User: The target is Peptidase E from Lutibacter sp.

Target sequence: MCEIEYVKAQKSLQITVGMFIDDIEFTLNKNHNTSLNLATKNENIQIDNYYSEYLKKHFKVIVNNTPKSFMFIGKEYDDDIVRFYLEITDINELKSVEVINTSLLRDFENQQNIIKINANNTHKTFYLNRKNDKSLLNF

Starting minibinder: MRPNKTALEVEVSPGDTIAIIAAGDRVLLRIKEGGKRRFEILPVEDVEADPALREMLEAWRRLAQ

Modelled complex:
């Protein structure tokens, strides 16, 4: 599940991306031909680099018709879920947002990427999959 | 010692807690209010300007080393 909030006081999009630990572990181990041991005492110490690289490739945000880079702020493991926390700053006014989320779609045929956007008194939910991996909201 | 998924929660009013999950130029807060969890990302300068949040940030930094 992905949740996006425009925080006017911070002029930023504050983003969470949640995944099953087992699913992202399978995908990253396959991508890198390795064992990362996510959410264990043996977890790879460079795991944030693997997460950040994966998210940059598979999670894209276009703000006011301009592609924007996000910052990887941190992560938290919660039971069987990992949550990634991302931020895009310097957004004085949010006129539109487009989200492309292809995460886990290659390895999991029935994967649905849910995008919830809360901005400018608007709450919208999009359901993305292999055939429809984009969402767009104009204000 | 590195930061882990166990964070020190601080009660800021009856039943409401705040924890710092990550910190650099931006500080990631996990906030529990009325049994509901949310997060907030603030500039480190804003965290340092609030005495209670600054104390939490200093404690978090000691655990993270």

Reply: Every structure and binding effect here is a computed estimate, presumably reasonable but not measured.

User: Is the binder mutation R2K beneficial, detrimental or neutral?

Reply: Neutral, by prediction. Neither arginine nor lysine makes steady target contact from this loop position, and the starting sequence remains the working design.

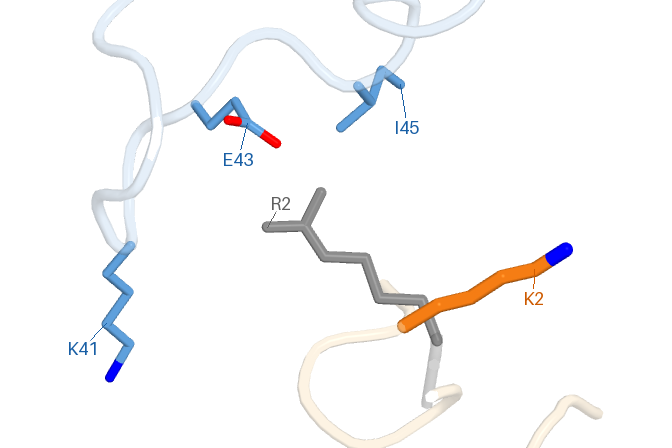
R2K near target K41, E43 and I45, with the old side chain gray, the new one orange and target residues blue. In every panel, a dashed line is a polar contact in that particular model; a bond that most other predictions lack is treated as absent in the text.

User: Does the K5E, F39L variant hold the target more tightly?

Reply: Seemingly not; its predicted grip loosens. Binder K5 rested on target Y77, and F39, in the fourth strand, covered target Q14, I15, T16 and Y85. The variant has no reliable pose. The charge reversal, the lost aromatic ring or both could be responsible.

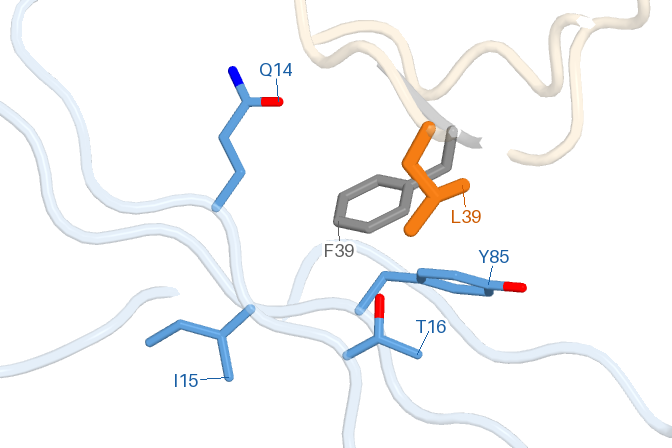
F39L beside target Q14, I15, T16 and Y85.

User: Does R26Y help, hurt or make no difference?

Reply: It hurts predicted binding badly. Binder R26, in the third strand, lay against target I73 and formed a salt bridge with target E87. Tyrosine cannot supply that positive charge, which may explain why no convincing pose emerges.

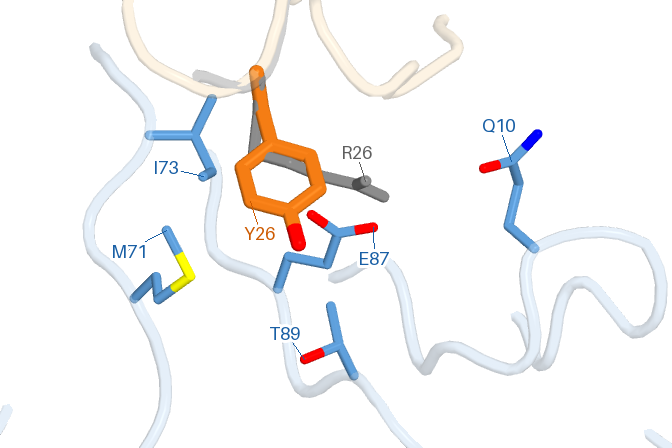
R26Y laid onto the earlier pose, near target Q10, I73 and E87.

User: Is the A22V variant predicted to bind less well than the working design?

Reply: No, much better binding is predicted, and this becomes the working design. Binder A22, in the second strand, only grazed target I73 and G74, and valine makes no steady contact, so the effect seems indirect. The pose shifts: binder I21 moves from target E76 to G74, binder A7 and E9 approach E76, and binder R26 and I41 leave target I73.

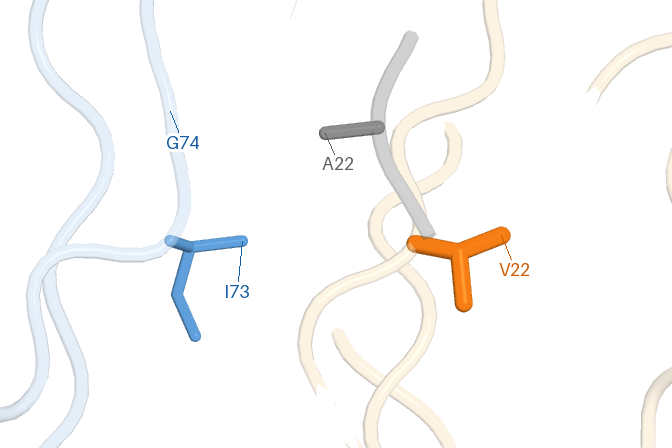
A22V near target I73 and G74.

User: What follows for binding from R2K with E9Q?

Reply: Nothing, by prediction. Binder K2 just brushes target Q46. E9Q removes a negative charge from beside the acidic target E76, and binder R37 gains a hydrogen bond to target Y85. That sounds favorable, yet the working design is not bettered.

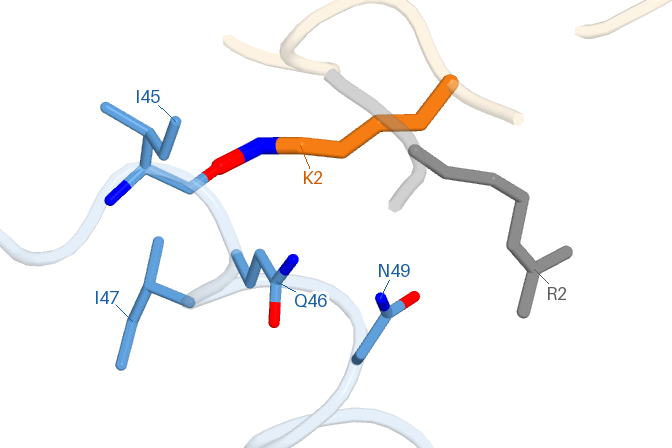
R2K near target I45, Q46, I47 and N49.

User: How does R2K alone change the working design's affinity?

Reply: It probably leaves it unchanged in the model. Binder N4 now leans on target Q46, but position 2 again has no steady partner. The mutation is not kept.

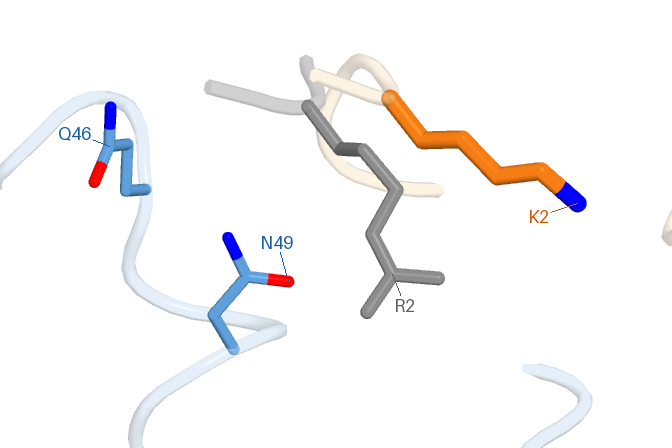
R2K near target Q46 and N49.

User: Which label suits K5R with R26Q?

Reply: Strongly detrimental, as predicted. Binder R26 had a hydrogen bond to target Q10 and the salt bridge to E87; neutral glutamine keeps neither. The binder adopts a different pose, where position 5 trades a backbone hydrogen bond with target D48 for salt bridges to D78 and D79. Losing R26 is a plausible cause, though K5R may contribute.

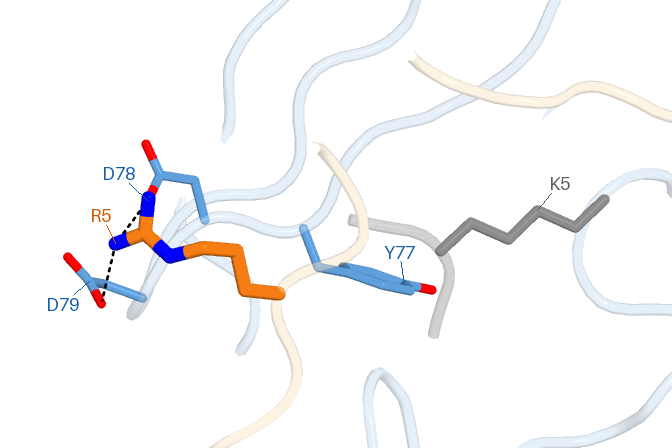
K5R near target Y77, D78 and D79, with the old binder laid onto the new pose.

User: Does A19E with I21Y tighten the hold?

Reply: Seemingly not; the modelled grip loosens greatly. In the second strand, binder A19 skimmed target E76 and I21 sat against target G74. The glutamate finds no steady partner, the tyrosine only grazes target I73 and G74, and the shifted pose costs binder R26 its bond to target Q10. Charge repulsion or the ring's bulk could be the cause.

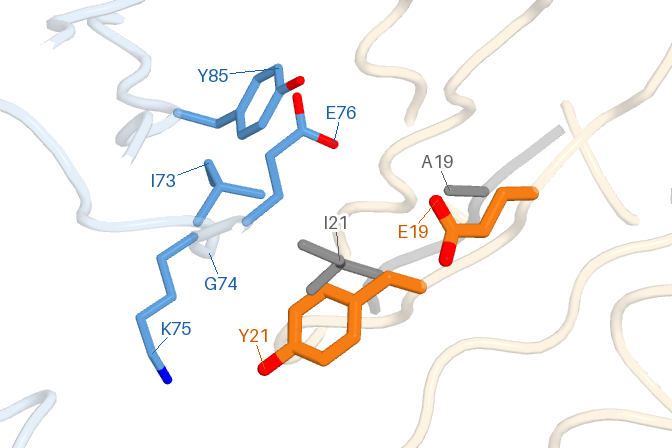
A19E and I21Y near target I73, G74, E76 and Y85.

User: How would you rate R2T?

Reply: Neutral in the prediction, and not kept. Threonine, like arginine, stays clear of the target, so length and charge appear to matter little here.

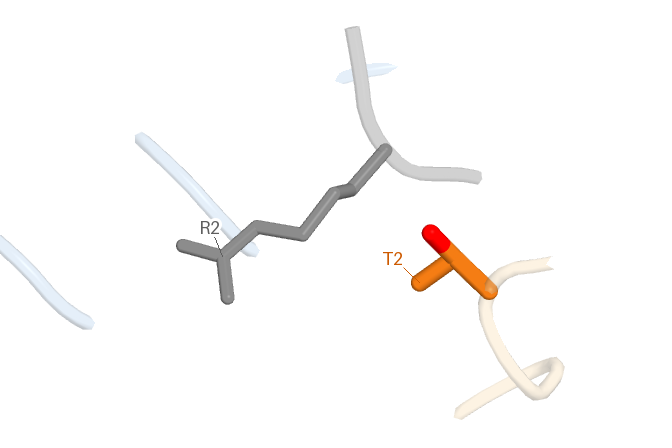
R2T, with the old binder laid onto the new pose and no target residue close enough to draw.

User: Should M1I with I41V be expected to bind less well?

Reply: Yes, it is predicted to bind far less well. Binder position 1 has no steady contact either way. I41, in the fourth strand, had a backbone hydrogen bond to target Q14 and packed against Q14 and E87. Valine loses these and rests on target I73, as binder L28 now does too. The shorter side chain is the likelier cause, although it is not tested alone.

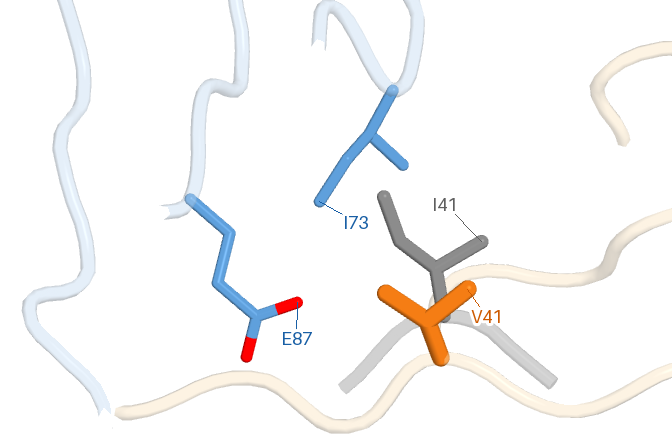
I41V near target I73 and E87, with the old binder laid onto the new pose.

User: What is the binding consequence of A7S?

Reply: None is predicted. Binder A7, in the opening loop, nestles against target E76, while serine touches it only lightly. That contact seems to tolerate either small residue, and alanine stays.

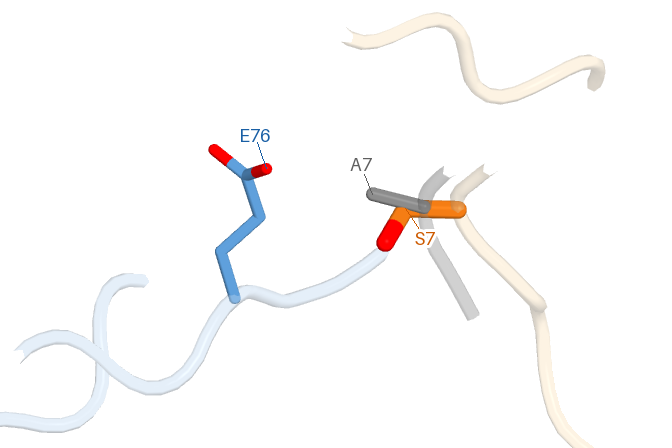
A7S beside target E76.

User: What does P3E do to affinity?

Reply: Predicted affinity probably stays the same. Proline and glutamate both merely brush target D48. Binder N4 gains a hydrogen bond to target K75 and binder K5 settles against target G74, but with no net benefit, so P3E is dropped.

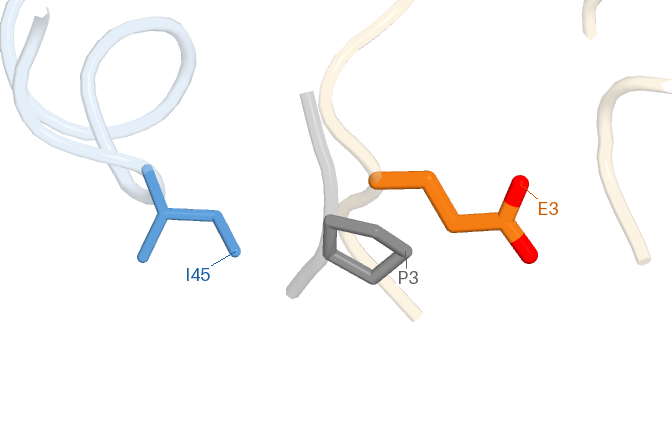
P3E near target I45.

User: Is N4K with A23L beneficial, detrimental or neutral?

Reply: Highly detrimental, by prediction, leaving no dependable pose. Binder N4 hydrogen-bonded to the target backbone at I45, I47 and D48, and A23, in the second strand, fitted against target I73. Lysine may suit the loop poorly, or leucine may crowd I73; this trial cannot separate the two.

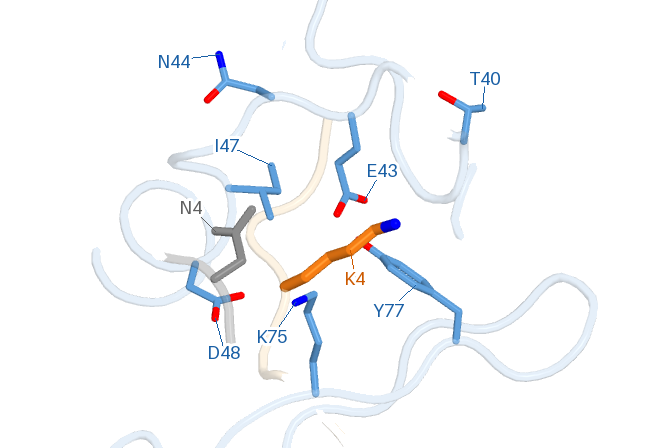
N4K laid onto the earlier pose, near target I47, D48, K75 and Y77.

User: Does R26Y give the current working design a tighter grip?

Reply: Seemingly not; the computed grip is far looser. The links from binder R26 to target Q10 and E87 vanish, and the binder sits differently, with tyrosine making no steady contact. This supports a need for arginine's reach and charge.

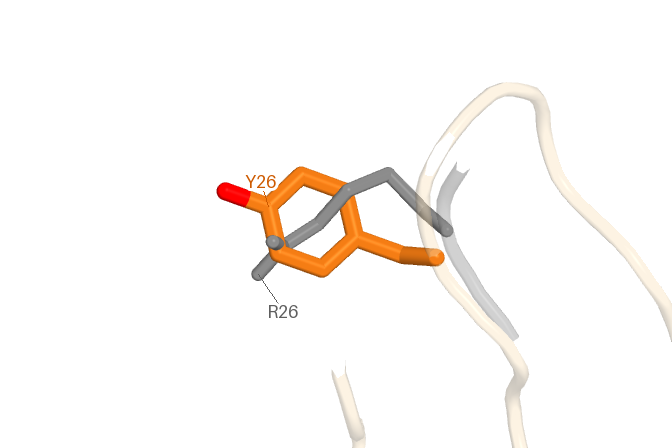
R26Y, with the old binder laid onto the new pose and no target residue close enough to draw.

User: Does N4V with E40Q help or hurt?

Reply: Neither, in the prediction, so the pair is not kept. Valine gives up binder N4's hydrogen bonds to the target backbone, while position 40 skims target Q14 before and after. Those bonds therefore look dispensable, and their loss alone is unlikely to explain the N4K, A23L result.

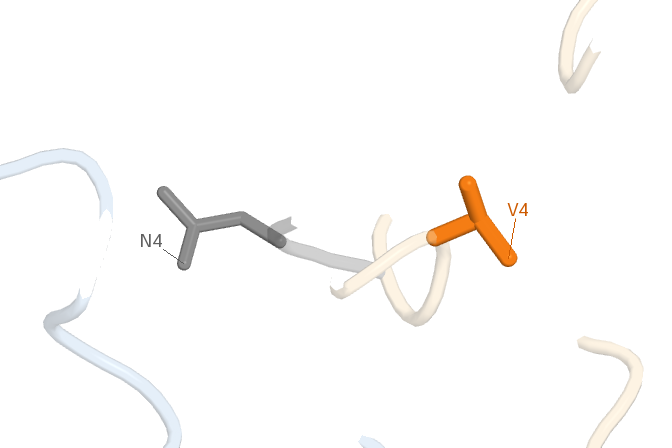
N4V, with the old binder laid onto the new pose and no target residue close enough to draw.

User: Is the E40D variant expected to bind less well than the working design?

Reply: No, comparable binding is predicted, and E40 stays. Although binder position 40 lies between F39 and I41, either acid only grazes target Q14, so shortening it seems to cost nothing.

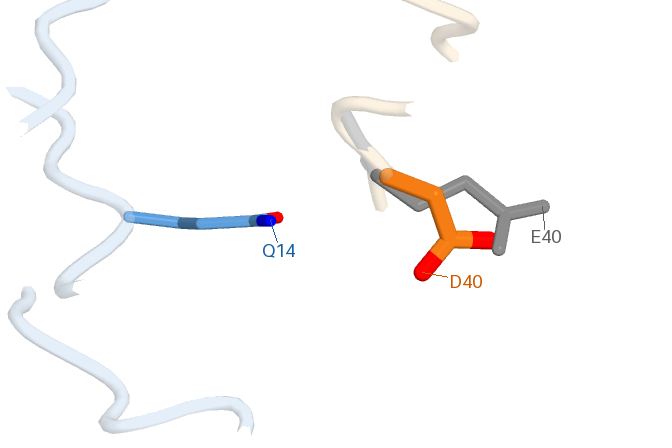
E40D beside target Q14.

User: Which word describes the effect of P3I with V22A?

Reply: Improvement, as modelled, and both mutations enter the working design. Binder I3 only brushes target D48, as proline did, and the restored A22 lightly touches target I73. The gains lie in the opening loop, where binder N4, K5 and T6 now hydrogen-bond to target K75, with K5 pairing backbone to backbone. Removing proline's rigid ring may let the loop settle there, but P3E brought no benefit, so that cannot be the whole explanation.

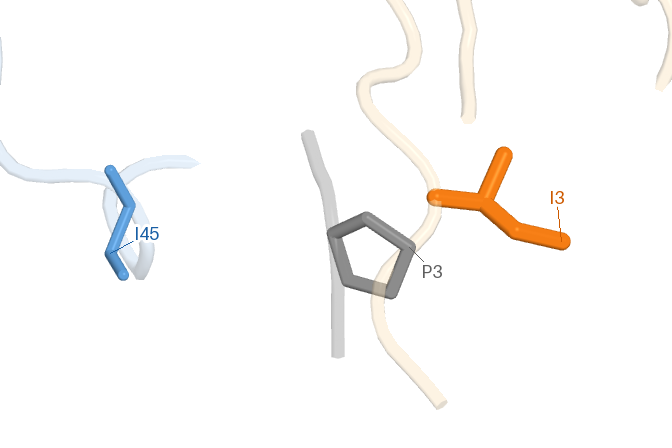
P3I near target I45.

User: How does K5F with L42Q change affinity?

Reply: It probably lowers it sharply; the prediction yields no trustworthy pose. Binder K5 lay against target D48 and F72, with backbone hydrogen bonds to D48 and K75, whereas L42 hardly touched target Q10. A rigid ring may disturb the loop's fit, though L42Q could also unsettle the binder's fourth strand.

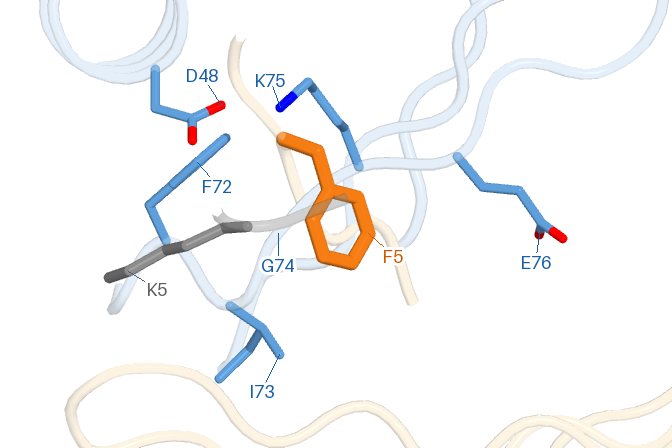
K5F laid onto the earlier pose, near target D48, F72 and K75.

User: What label would you give F39Y?

Reply: Strongly detrimental, by prediction. Binder F39 spread across target Q14, I15, T16 and Y85. Tyrosine hydrogen-bonds to target E76 and Y85 but leaves the Q14 to T16 stretch. The pose shifts, and binder N4 loses its bond to target K75, while K5 loses its bond to target D48 and its contact with F72. The hydroxyl apparently gains polar partners at the expense of the wider fit, so F39 stays.

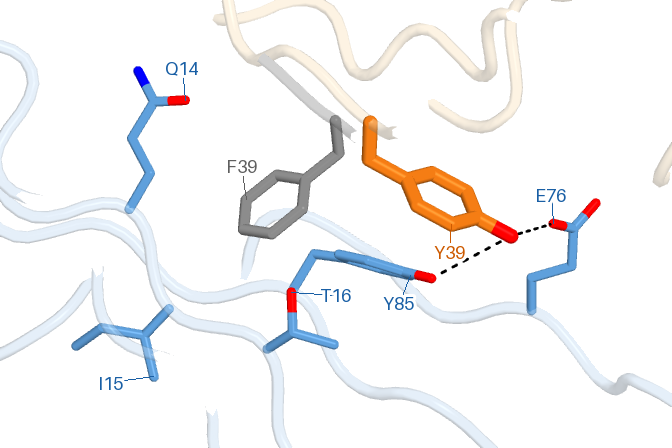
F39Y among target Q14, I15, T16, E76 and Y85.

User: Which design comes out best, and what does this target want?

Reply: The best is the working design from the P3I, V22A trial: MRINKTALEVEVSPGDTIAIIAAGDRVLLRIKEGGKRRFEILPVEDVEADPALREMLEAWRRLAQ

Since position 22 returns to alanine, P3I is its only difference from the start. That mutation gives far better predicted binding and a confidently modelled interface, although I3 itself hardly meets the target.

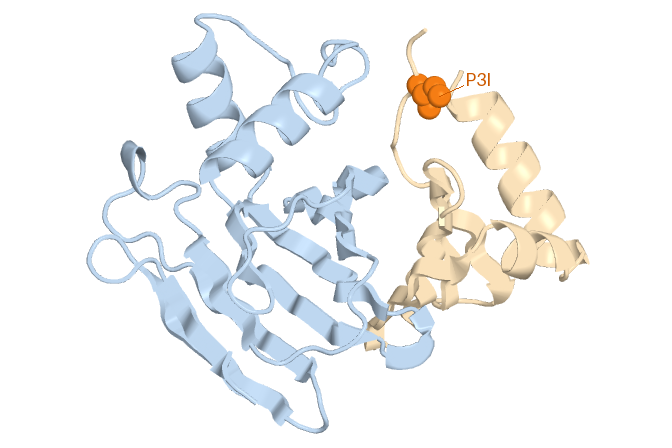
The final complex, with the target pale blue, the binder pale orange and the changed side chain, I3, as orange spheres.

The predictions most clearly favor binder R26, whose long, positive side chain reaches target Q10 and E87, and F39, whose nonpolar ring covers target Q14 to T16 and Y85. They also favor isoleucine at position 3, with the following loop hydrogen-bonded to target K75.

Paired mutations suggest, less firmly, keeping binder K5 against target D48 and F72, I41 against target Q14 and E87, and I21 and a small A23 against target I73. Binder L28 on target Y85, and the salt bridges from binder R30 and R37 to target E76, add to the interface but are untested. Binder positions 2, 4, 7, 9 and 40 tolerate some substitution.

The predictions argue against removing the charge at 26 or adding a hydroxyl at 39 and, more tentatively, against enlarging 21 or 23, shortening 41 or replacing K5. New hydrogen bonds and salt bridges do not seem to pay when they come with the loss of these contacts.